# Shaping an antibody Fv against a Bacillaceae HMA domain-containing protein

The target is an HMA domain-containing protein from Bacillaceae: MPHNTLFIKEAHGHDNIQKLESFLMNVPGIERVLVDTDDGEIKVEYDDDQIELQEITTNIESEGFHIEIK

The starting Fv, numbered sequentially along its heavy (H:) and light (L:) chains: VH: EVQLVQSGAEVKKPGESLKISCKGSGYTFTNLIIAWVRQMPGKGLEWMGMINLFSSSARYSPSFQGQVTISADKSITTAYLQWSSLKASDTAMYYCARLPRSSKEYSLYWGQGTLVTVSS VL: DIVMTQTPLSSPVTLGQPASISCRSSQSVLDIQGKNRLSWLQQRPGQPPRLLIYKASNRASGVPDRFSGSGAGTDFTLKISRVEAEDVGVYYCMQDLTGPYTFGGGTKVEIK

Predicted starting complex, target first:
């Protein structure tokens, strides 16, 4: 099961984290989401038969979040 | 199998409004991201923006922010591109495209295009 | 915004001879998985674009093996080993690393 770590600029504060987790868990192919409240780190586990990382990051961006490339 | 079917060609005058559509079909509609791409006559491709059909969240390229409205009706798996007041410079072919979903079948699906002609 | 620069603008080619198209990005298109988020599209006259190459070097389904992509980071090349009449059209590179996604200006391949 592939997984990736993403850094999202807006992933701080309870409301944004809850919104992001809730949204991502509704995306078909995403199996688990873990958010680090301290630094905007998000670990996403997904089924690569259903979804690719690019679609995941595009979904995140479409909701107004900004992915930092580090 | 995913297909994108766009509404038919349009001939309009400056100042008129217009809404064109891109209907997706196939059996995997949820969280579908549709992009709009403009191609002015004899020119290259321009990314206008995108929309998540499920959430109706739209994002725009800076050049198109405030110039068009991208919207969706998820109940019929359709994305829209809309102008409140057309200009002659909006004359172009407009494509919708579905972004790739899976590394197992990496495909970028394109609609057939909608030719919009704006002339007095 | 990532600027994509294609050369040449026009590539007239004798049937059966090779063609080579260059694409340069203003910054790296390498993603966190080590994949180059660079695609090549073909647009035949009067048709919508079609995907030829994704992630720099992978041929899309149904694309003949005379098409190959190479490169990494900021410099990419599309090659057609033996140009056929059906290959006439405009070729675009596209980055899909980060929004807004951007295209090169296009390269017209034509038979001379």
């Amino acid at each position: 099961m592939p997984h990736n770590t993403l850094f999202i600029k807006e992933a701080h504060g309870h409301d944004n984290i809850q919104k992001l987790e809730s949204f991502l868990m509704n995306v078909p192919g995403i199996e688990r989401v873990l958010v680090d409240t301290d630094d905007g780190e998000i670990k996403v586990e997904y089924d690569d038969d259903q979804i690719e990382l690019q679609e995941i990051t595009t979904n995140i961006e479409s909701e107004g979040f900004h992915i930092e490339i580090k | 199998e995913v297909q994108l079917v766009q509404s038919g060609a349009e001939v309009k005058k400056p100042g008129e409004s217009l809404k064109i559509s891109c209907k997706g079909s196939g059996y995997t509609f949820t969280n579908l991201i549709i992009a709009w791409v403009r191609q002015m006559p004899g020119k290259g491709l321009e990314w206008m923006g995108m929309i998540n059909l499920f959430s109706s969240s739209a994002r725009y390229s800076p050049s198109f922010q405030g110039q068009v409205t991208i919207s969706a009706d998820k109940s019929i798996t359709t994305a829209y591109l809309q102008w409140s007041s057309l200009k002659a410079s909006d004359t172009a072919m407009y494509y919708c495209a579905r972004l790739p979903r899976s590394s197992k079948e990496y495909s970028l699906y394109w609609g057939q295009g909608t030719l919009v002609t704006v002339s007095s | 915004d990532i600027v994509m620069t294609q050369t040449p603008l026009s590539s007239p080619v004798t049937l059966g001879q090779p063609a080579s198209i260059s694409c340069r990005s203003s910054q790296s298109v390498l993603d966190i998985q080590g994949k180059n988020r660079l695609s090549w599209l073909q647009q035949r006259p009067g048709q919508p674009p079609r995907l030829l190459i994704y992630k720099a070097s992978n041929r899309a389904s149904g694309v003949p093996d005379r098409f190959s992509g190479s490169g990494a980071g900021t410099d990419f090349t599309l090659k057609i080993s033996r140009v056929e009449a059906e290959d006439v059209g405009v070729y675009y590179c596209m980055q899909d690393l980060t929004g807004p996604y951007t295209f090169g200006g296009g390269t017209k391949v034509e038979i001379k």

All structures and binding changes here are computational predictions, not measurements.

## Candidate 1

What happens when H:I33T, H:S57H, H:K104N and L:D96S arrive together? The candidate ranks worse than its parent, the starting design. In the parent, H:I33 rests against target T58 and N59, H:K104 meets target D49, and H:S57 and L:D96 hydrogen-bond to target E63 and Q54, respectively. The new complex cannot be modelled reliably, and no single substitution can be blamed.

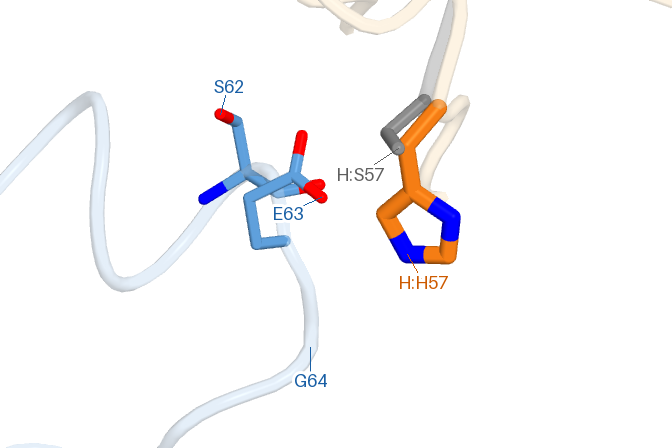
H:S57H beside target S62, E63 and G64, with the old side chain gray, the new one orange and target residues blue. In every panel, a dashed line is a polar contact in that particular model; only those that persist from model to model count as bonds in the text.

## Candidate 2

How do H:S102R and H:S103H fare in CDR-H3? They rank worse. The parent's H:S102 skims target residues D48 to E52, while the H:S103 backbone hydrogen-bonds to E52. Larger side chains might crowd this acidic loop, but their placement is too uncertain to tell.

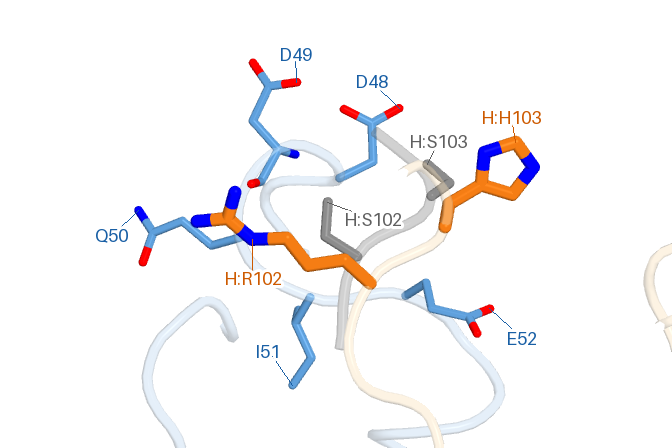
H:S102R and H:S103H along target D48 to E52.

## Candidate 3

What about combining H:N31W, H:S55H, H:K104H and L:I32M? This set ranks worse. It alters the hydrogen-bond partner of target E63 (H:S55) and residues touching target P28 (H:N31), D49 (H:K104), and N4 and L53 (L:I32). Without a dependable structure, the cause stays open.

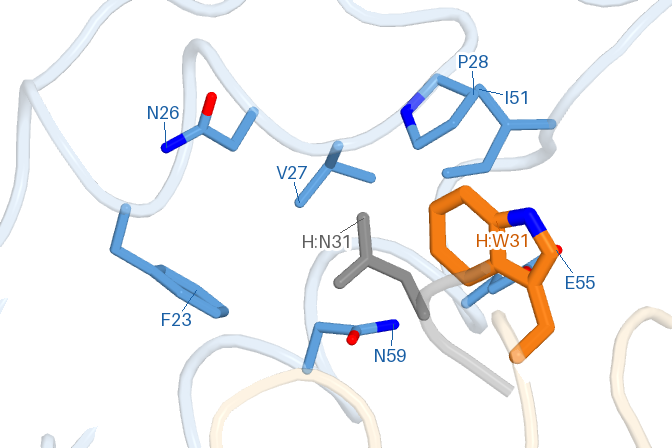
H:N31W near target P28, E55 and N59.

## Candidate 4

Does an aromatic ring, H:S102Y, change the ranking? Hardly, so the parent stays. Where serine only grazes the target, tyrosine lies against E52, Q54 and E55 and hydrogen-bonds to Q54. However, H:Y106 loses its own bond to Q54, so the gain and loss may cancel.

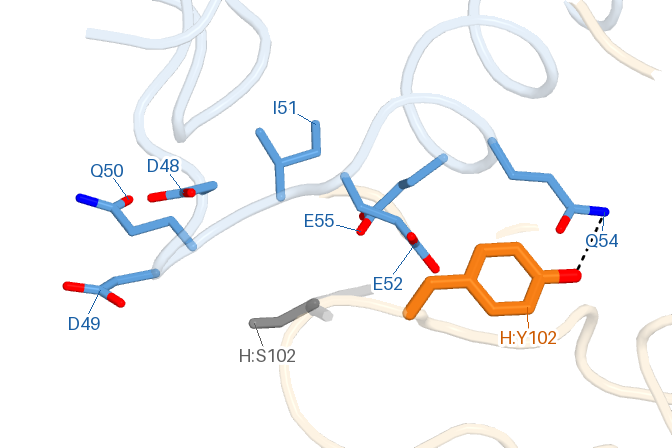
H:S102Y with target E52, Q54 and E55.

## Candidate 5

What does trading a charge for a hydrophobic side chain, L:D96L, do? The candidate ranks about the same and is not kept. Leucine leans on target Q54 where aspartate hydrogen-bonds to it, and H:N31 gains a bond to target N59, which may compensate.

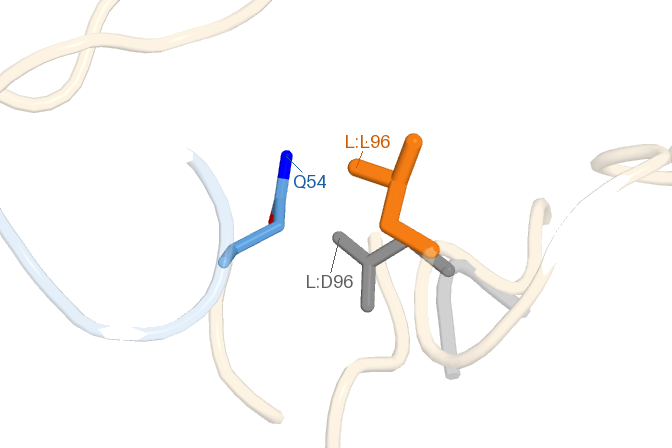
L:D96L beside target Q54.

## Candidate 6

Where do H:L32F, H:F54K, L:Q33E and L:Y101Q leave the design? It ranks worse. Neither heavy-chain position has a steady contact in the parent, whereas L:Q33 hydrogen-bonds to target N4 and Y46, and L:Y101 to target T58. Those bonds may suffer, but no trustworthy structure confirms it.

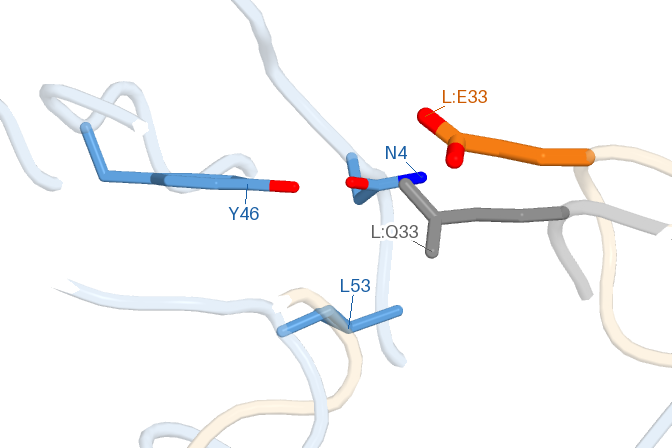
L:Q33E, overlaid on the parent's pose, with target N4, Y46 and L53.

## Candidate 7

How does CDR-H2 respond to H:N52F alone? The ranking worsens. Asparagine hydrogen-bonds to N59 on a target helix, which a phenyl ring cannot do in the same way. The new geometry is uncertain, so both the missing bond and the added bulk are possible causes.

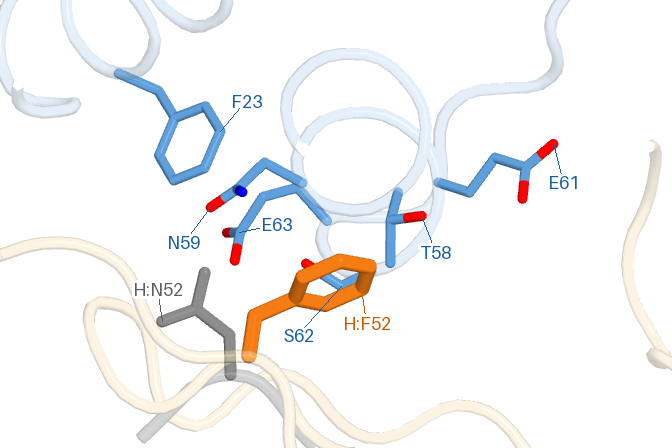
H:N52F, overlaid on the parent's pose, near target F23, N59 and S62.

## Candidate 8

And a polar replacement at that position, H:N52E? It also ranks worse, again without a reliable structure. Glutamate is longer than asparagine and would bring negative charge near target E63. Both results suggest that the site beside target N59 prefers a compact, neutral hydrogen-bonding group.

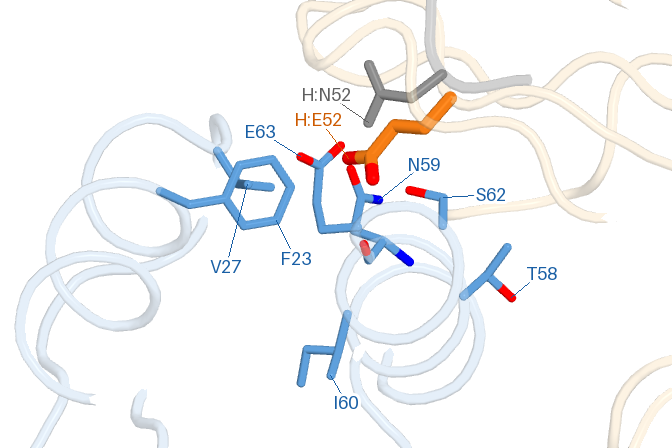
H:N52E, overlaid on the parent's pose, near target N59, S62 and E63.

## Candidate 9

What follows from two glutamates, H:S57E and L:R37E? The pair ranks worse. In the parent, H:S57 hydrogen-bonds to target E63 and L:R37 to target Q54. Repulsion from this acidic target is plausible, though the candidate's pose is unresolved and the two effects cannot be separated.

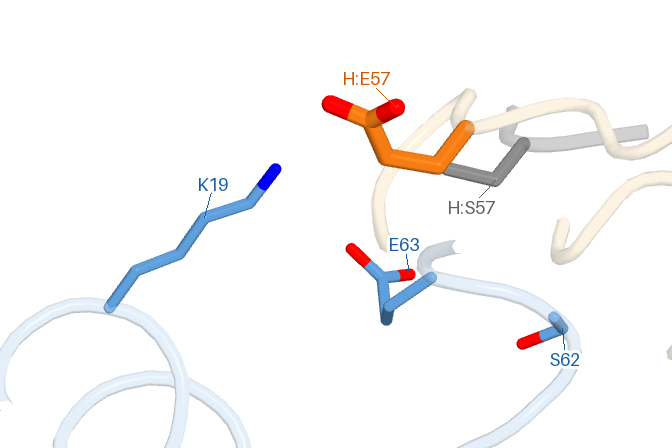
H:S57E with target K19, S62 and E63.

## Candidate 10

Is the small, uncharged H:S57V any different? No, it ranks worse too. Its placement is uncertain, but valine lacks the hydroxyl that serine offers target E63. Every candidate replacing this serine has fallen behind, which suggests the bond matters, although only this one isolates the position.

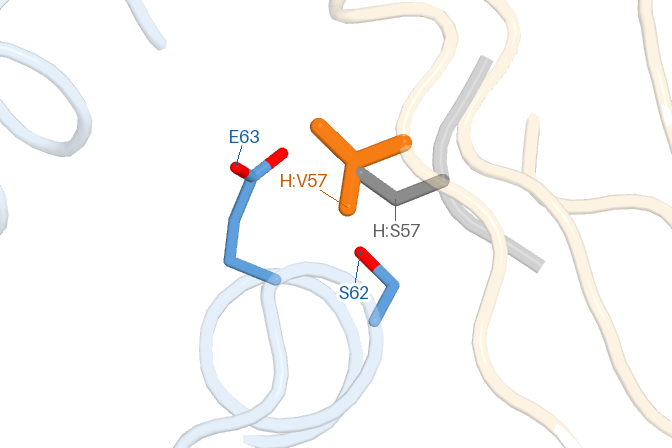
H:S57V beside target S62 and E63.

## Candidate 11

What comes of exchanging one hydrophobic residue for another with H:F54L? It ranks better and becomes the parent. Phenylalanine makes no steady contact, whereas leucine settles against target F23, N26 and V27, probably because its smaller, branched shape fits this largely nonpolar patch. Nearby, H:N52 gains a hydrogen bond to target S62 and H:S55 reaches target F23, while H:S57 sits less snugly against target E63.

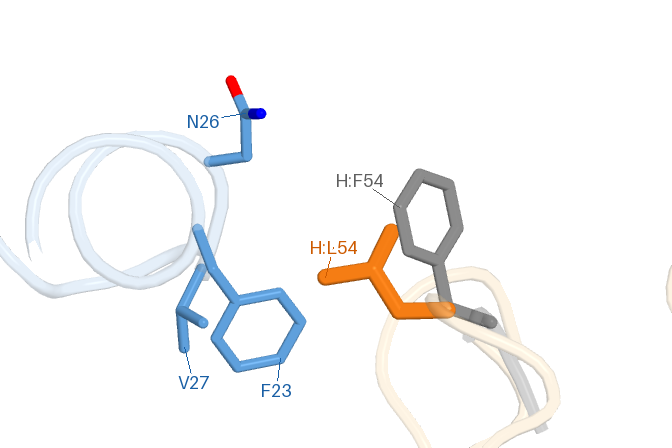
H:F54L with target F23, N26 and V27.

## Candidate 12

How does the new parent take H:S103R with L:D31F? The result ranks better, and both are carried forward. Unlike the aspartate, L:F31 engages the target, covering L53, T57 and I69. H:R103, like the serine in this parent, only brushes target D48 and E52. L:R37 shifts its hydrogen bond from target Q54 to T57, and L:Q33 loses its packing against target L53. Burying hydrophobic surface is a plausible explanation, but neither substitution is tested alone.

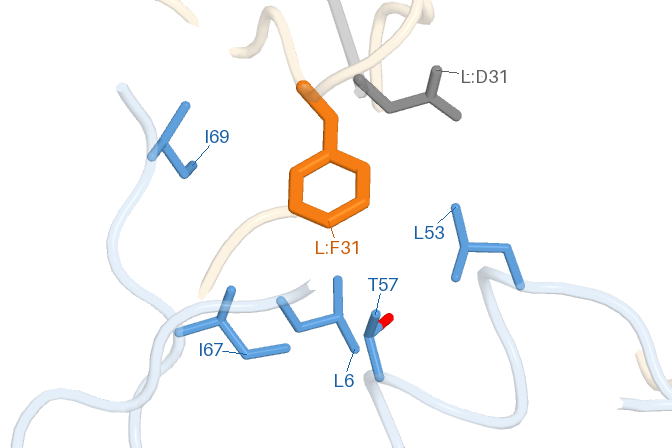
L:D31F among target L6, L53, T57, I67 and I69.

## Candidate 13

Do H:P100K and H:S102T move the ranking? It stays about level, and the parent is retained. Threonine fits against target D49 and Q50, while lysine loses proline's faint touch on target E55. H:R101 gains packing against target E52 and Q54 but gives up hydrogen bonds to the target backbone at P28 and Q50, so the changes may offset each other.

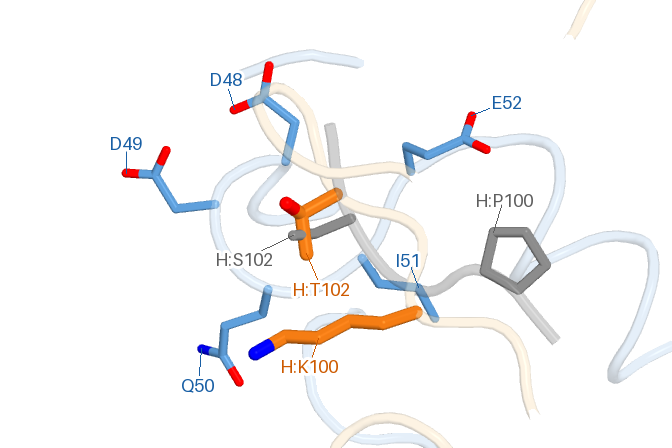
H:S102T and H:P100K near target D48 to E52.

## Candidate 14

What is the effect of H:L99M, H:P100I, L:G99T and L:Y101N together? This candidate ranks better, and all four pass into the parent. Their own contacts do not explain why: the new residues touch the target lightly at most, and the L:G99 backbone bond to target E61 is gone. Elsewhere, H:F29 meets target P28 and H:S102 bonds to the backbone of target D49, while H:R101 loses bonds to the target backbone. The benefit may come indirectly, through loop shape.

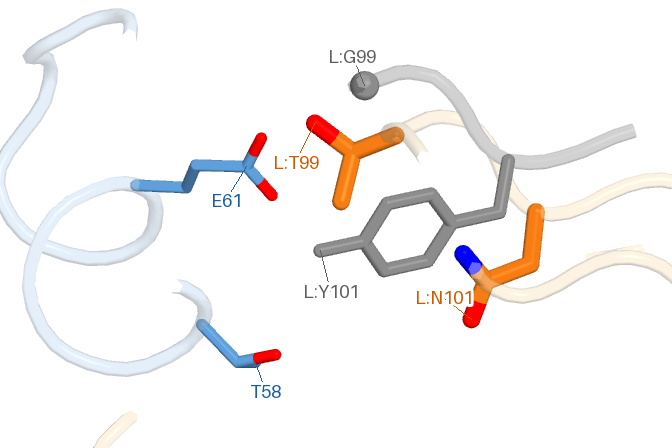
L:G99T and L:Y101N with target T58 and E61.

## Candidate 15

How does H:S102T do by itself on this parent? It ranks better and is kept. Serine's bond to the backbone of target D49 gives way to close contact with D49 and Q50. L:F31 gains contact with target I67 and I69, though H:K104 and H:Y106 lose some packing. Threonine's extra methyl may suit the target loop without the bulk of tyrosine or arginine. The level result in candidate 13 could reflect either H:P100K or the different parent.

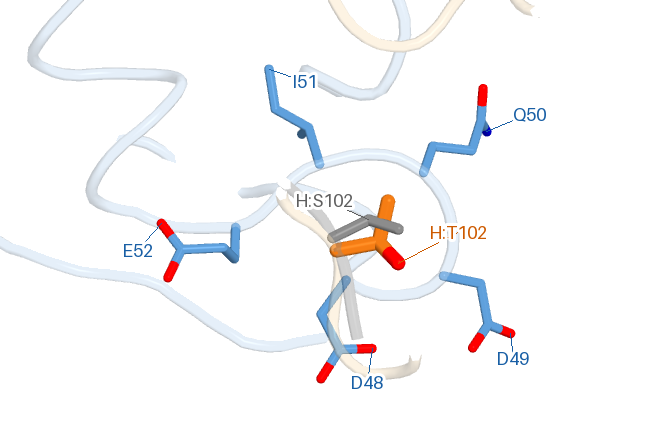
H:S102T along target D48 to E52.

## Candidate 16

Does a shorter side chain in CDR-H1, H:N31S, make a difference? The ranking is essentially unchanged, so the parent stands. Asparagine has no steady contact in this parent, and serine only grazes target E55, while H:I33 loses contact with target N59. The position appears peripheral here.

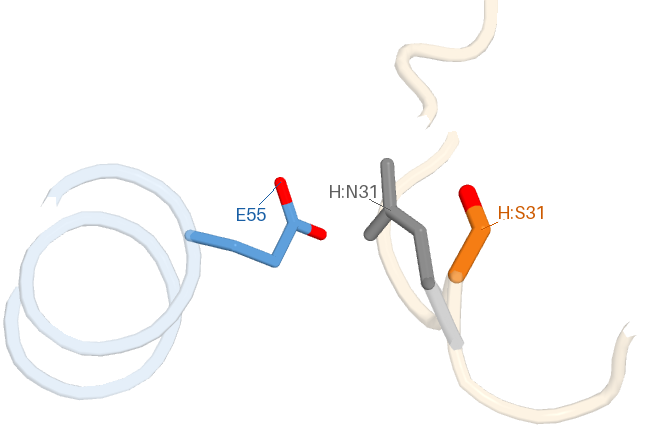
H:N31S near target E55.

## What the predictions favor

Candidate 15 is the best design overall and ranks far better than the start, with a confidently predicted interface. It carries H:F54L, H:L99M, H:P100I, H:S102T, H:S103R, L:D31F, L:G99T and L:Y101N.

Its sequence: VH: EVQLVQSGAEVKKPGESLKISCKGSGYTFTNLIIAWVRQMPGKGLEWMGMINLLSSSARYSPSFQGQVTISADKSITTAYLQWSSLKASDTAMYYCARMIRTRKEYSLYWGQGTLVTVSS VL: DIVMTQTPLSSPVTLGQPASISCRSSQSVLFIQGKNRLSWLQQRPGQPPRLLIYKASNRASGVPDRFSGSGAGTDFTLKISRVEAEDVGVYYCMQDLTTPNTFGGGTKVEIK

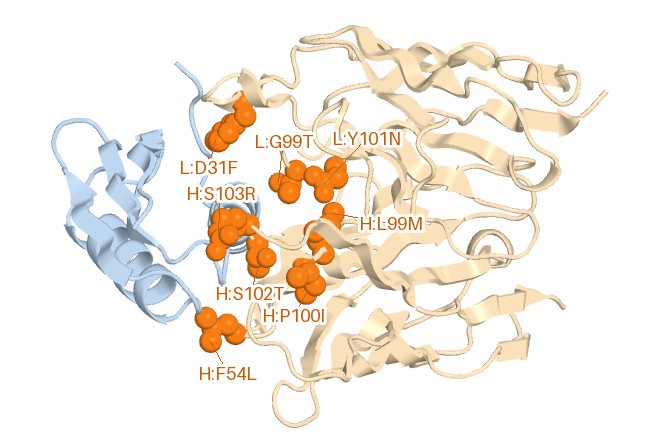
The final complex, with the target pale blue, the binder pale orange and side chains that differ from the start as orange spheres.

The predictions favor hydrophobic side chains at two patches: H:L54 against target F23 and V27, and L:F31 against target L53, I67 and I69. Only the leucine is tested alone.

Along the target's helical face, they favor small, neutral hydrogen-bonding residues: H:N52 for target N59 and S62, and H:S55 and H:S57 for target E63. H:I33, H:M50 and H:R59 add packing there, and H:Y106 and L:D96 bond to target Q54, although leucine is tolerated in place of that aspartate.

Around the target's acidic loop, the best model pairs compact H:T102 with positive charges, forming salt bridges from H:R101 to target E55, H:R103 to target D48 and D49, and L:K55 to target E52.

The rankings argue against bulky or acidic replacements for H:N52, against replacing H:S57 and, less certainly, against adding negative charge near the target's acidic residues or enlarging heavy-chain positions 102 and 103 to bulky side chains at once.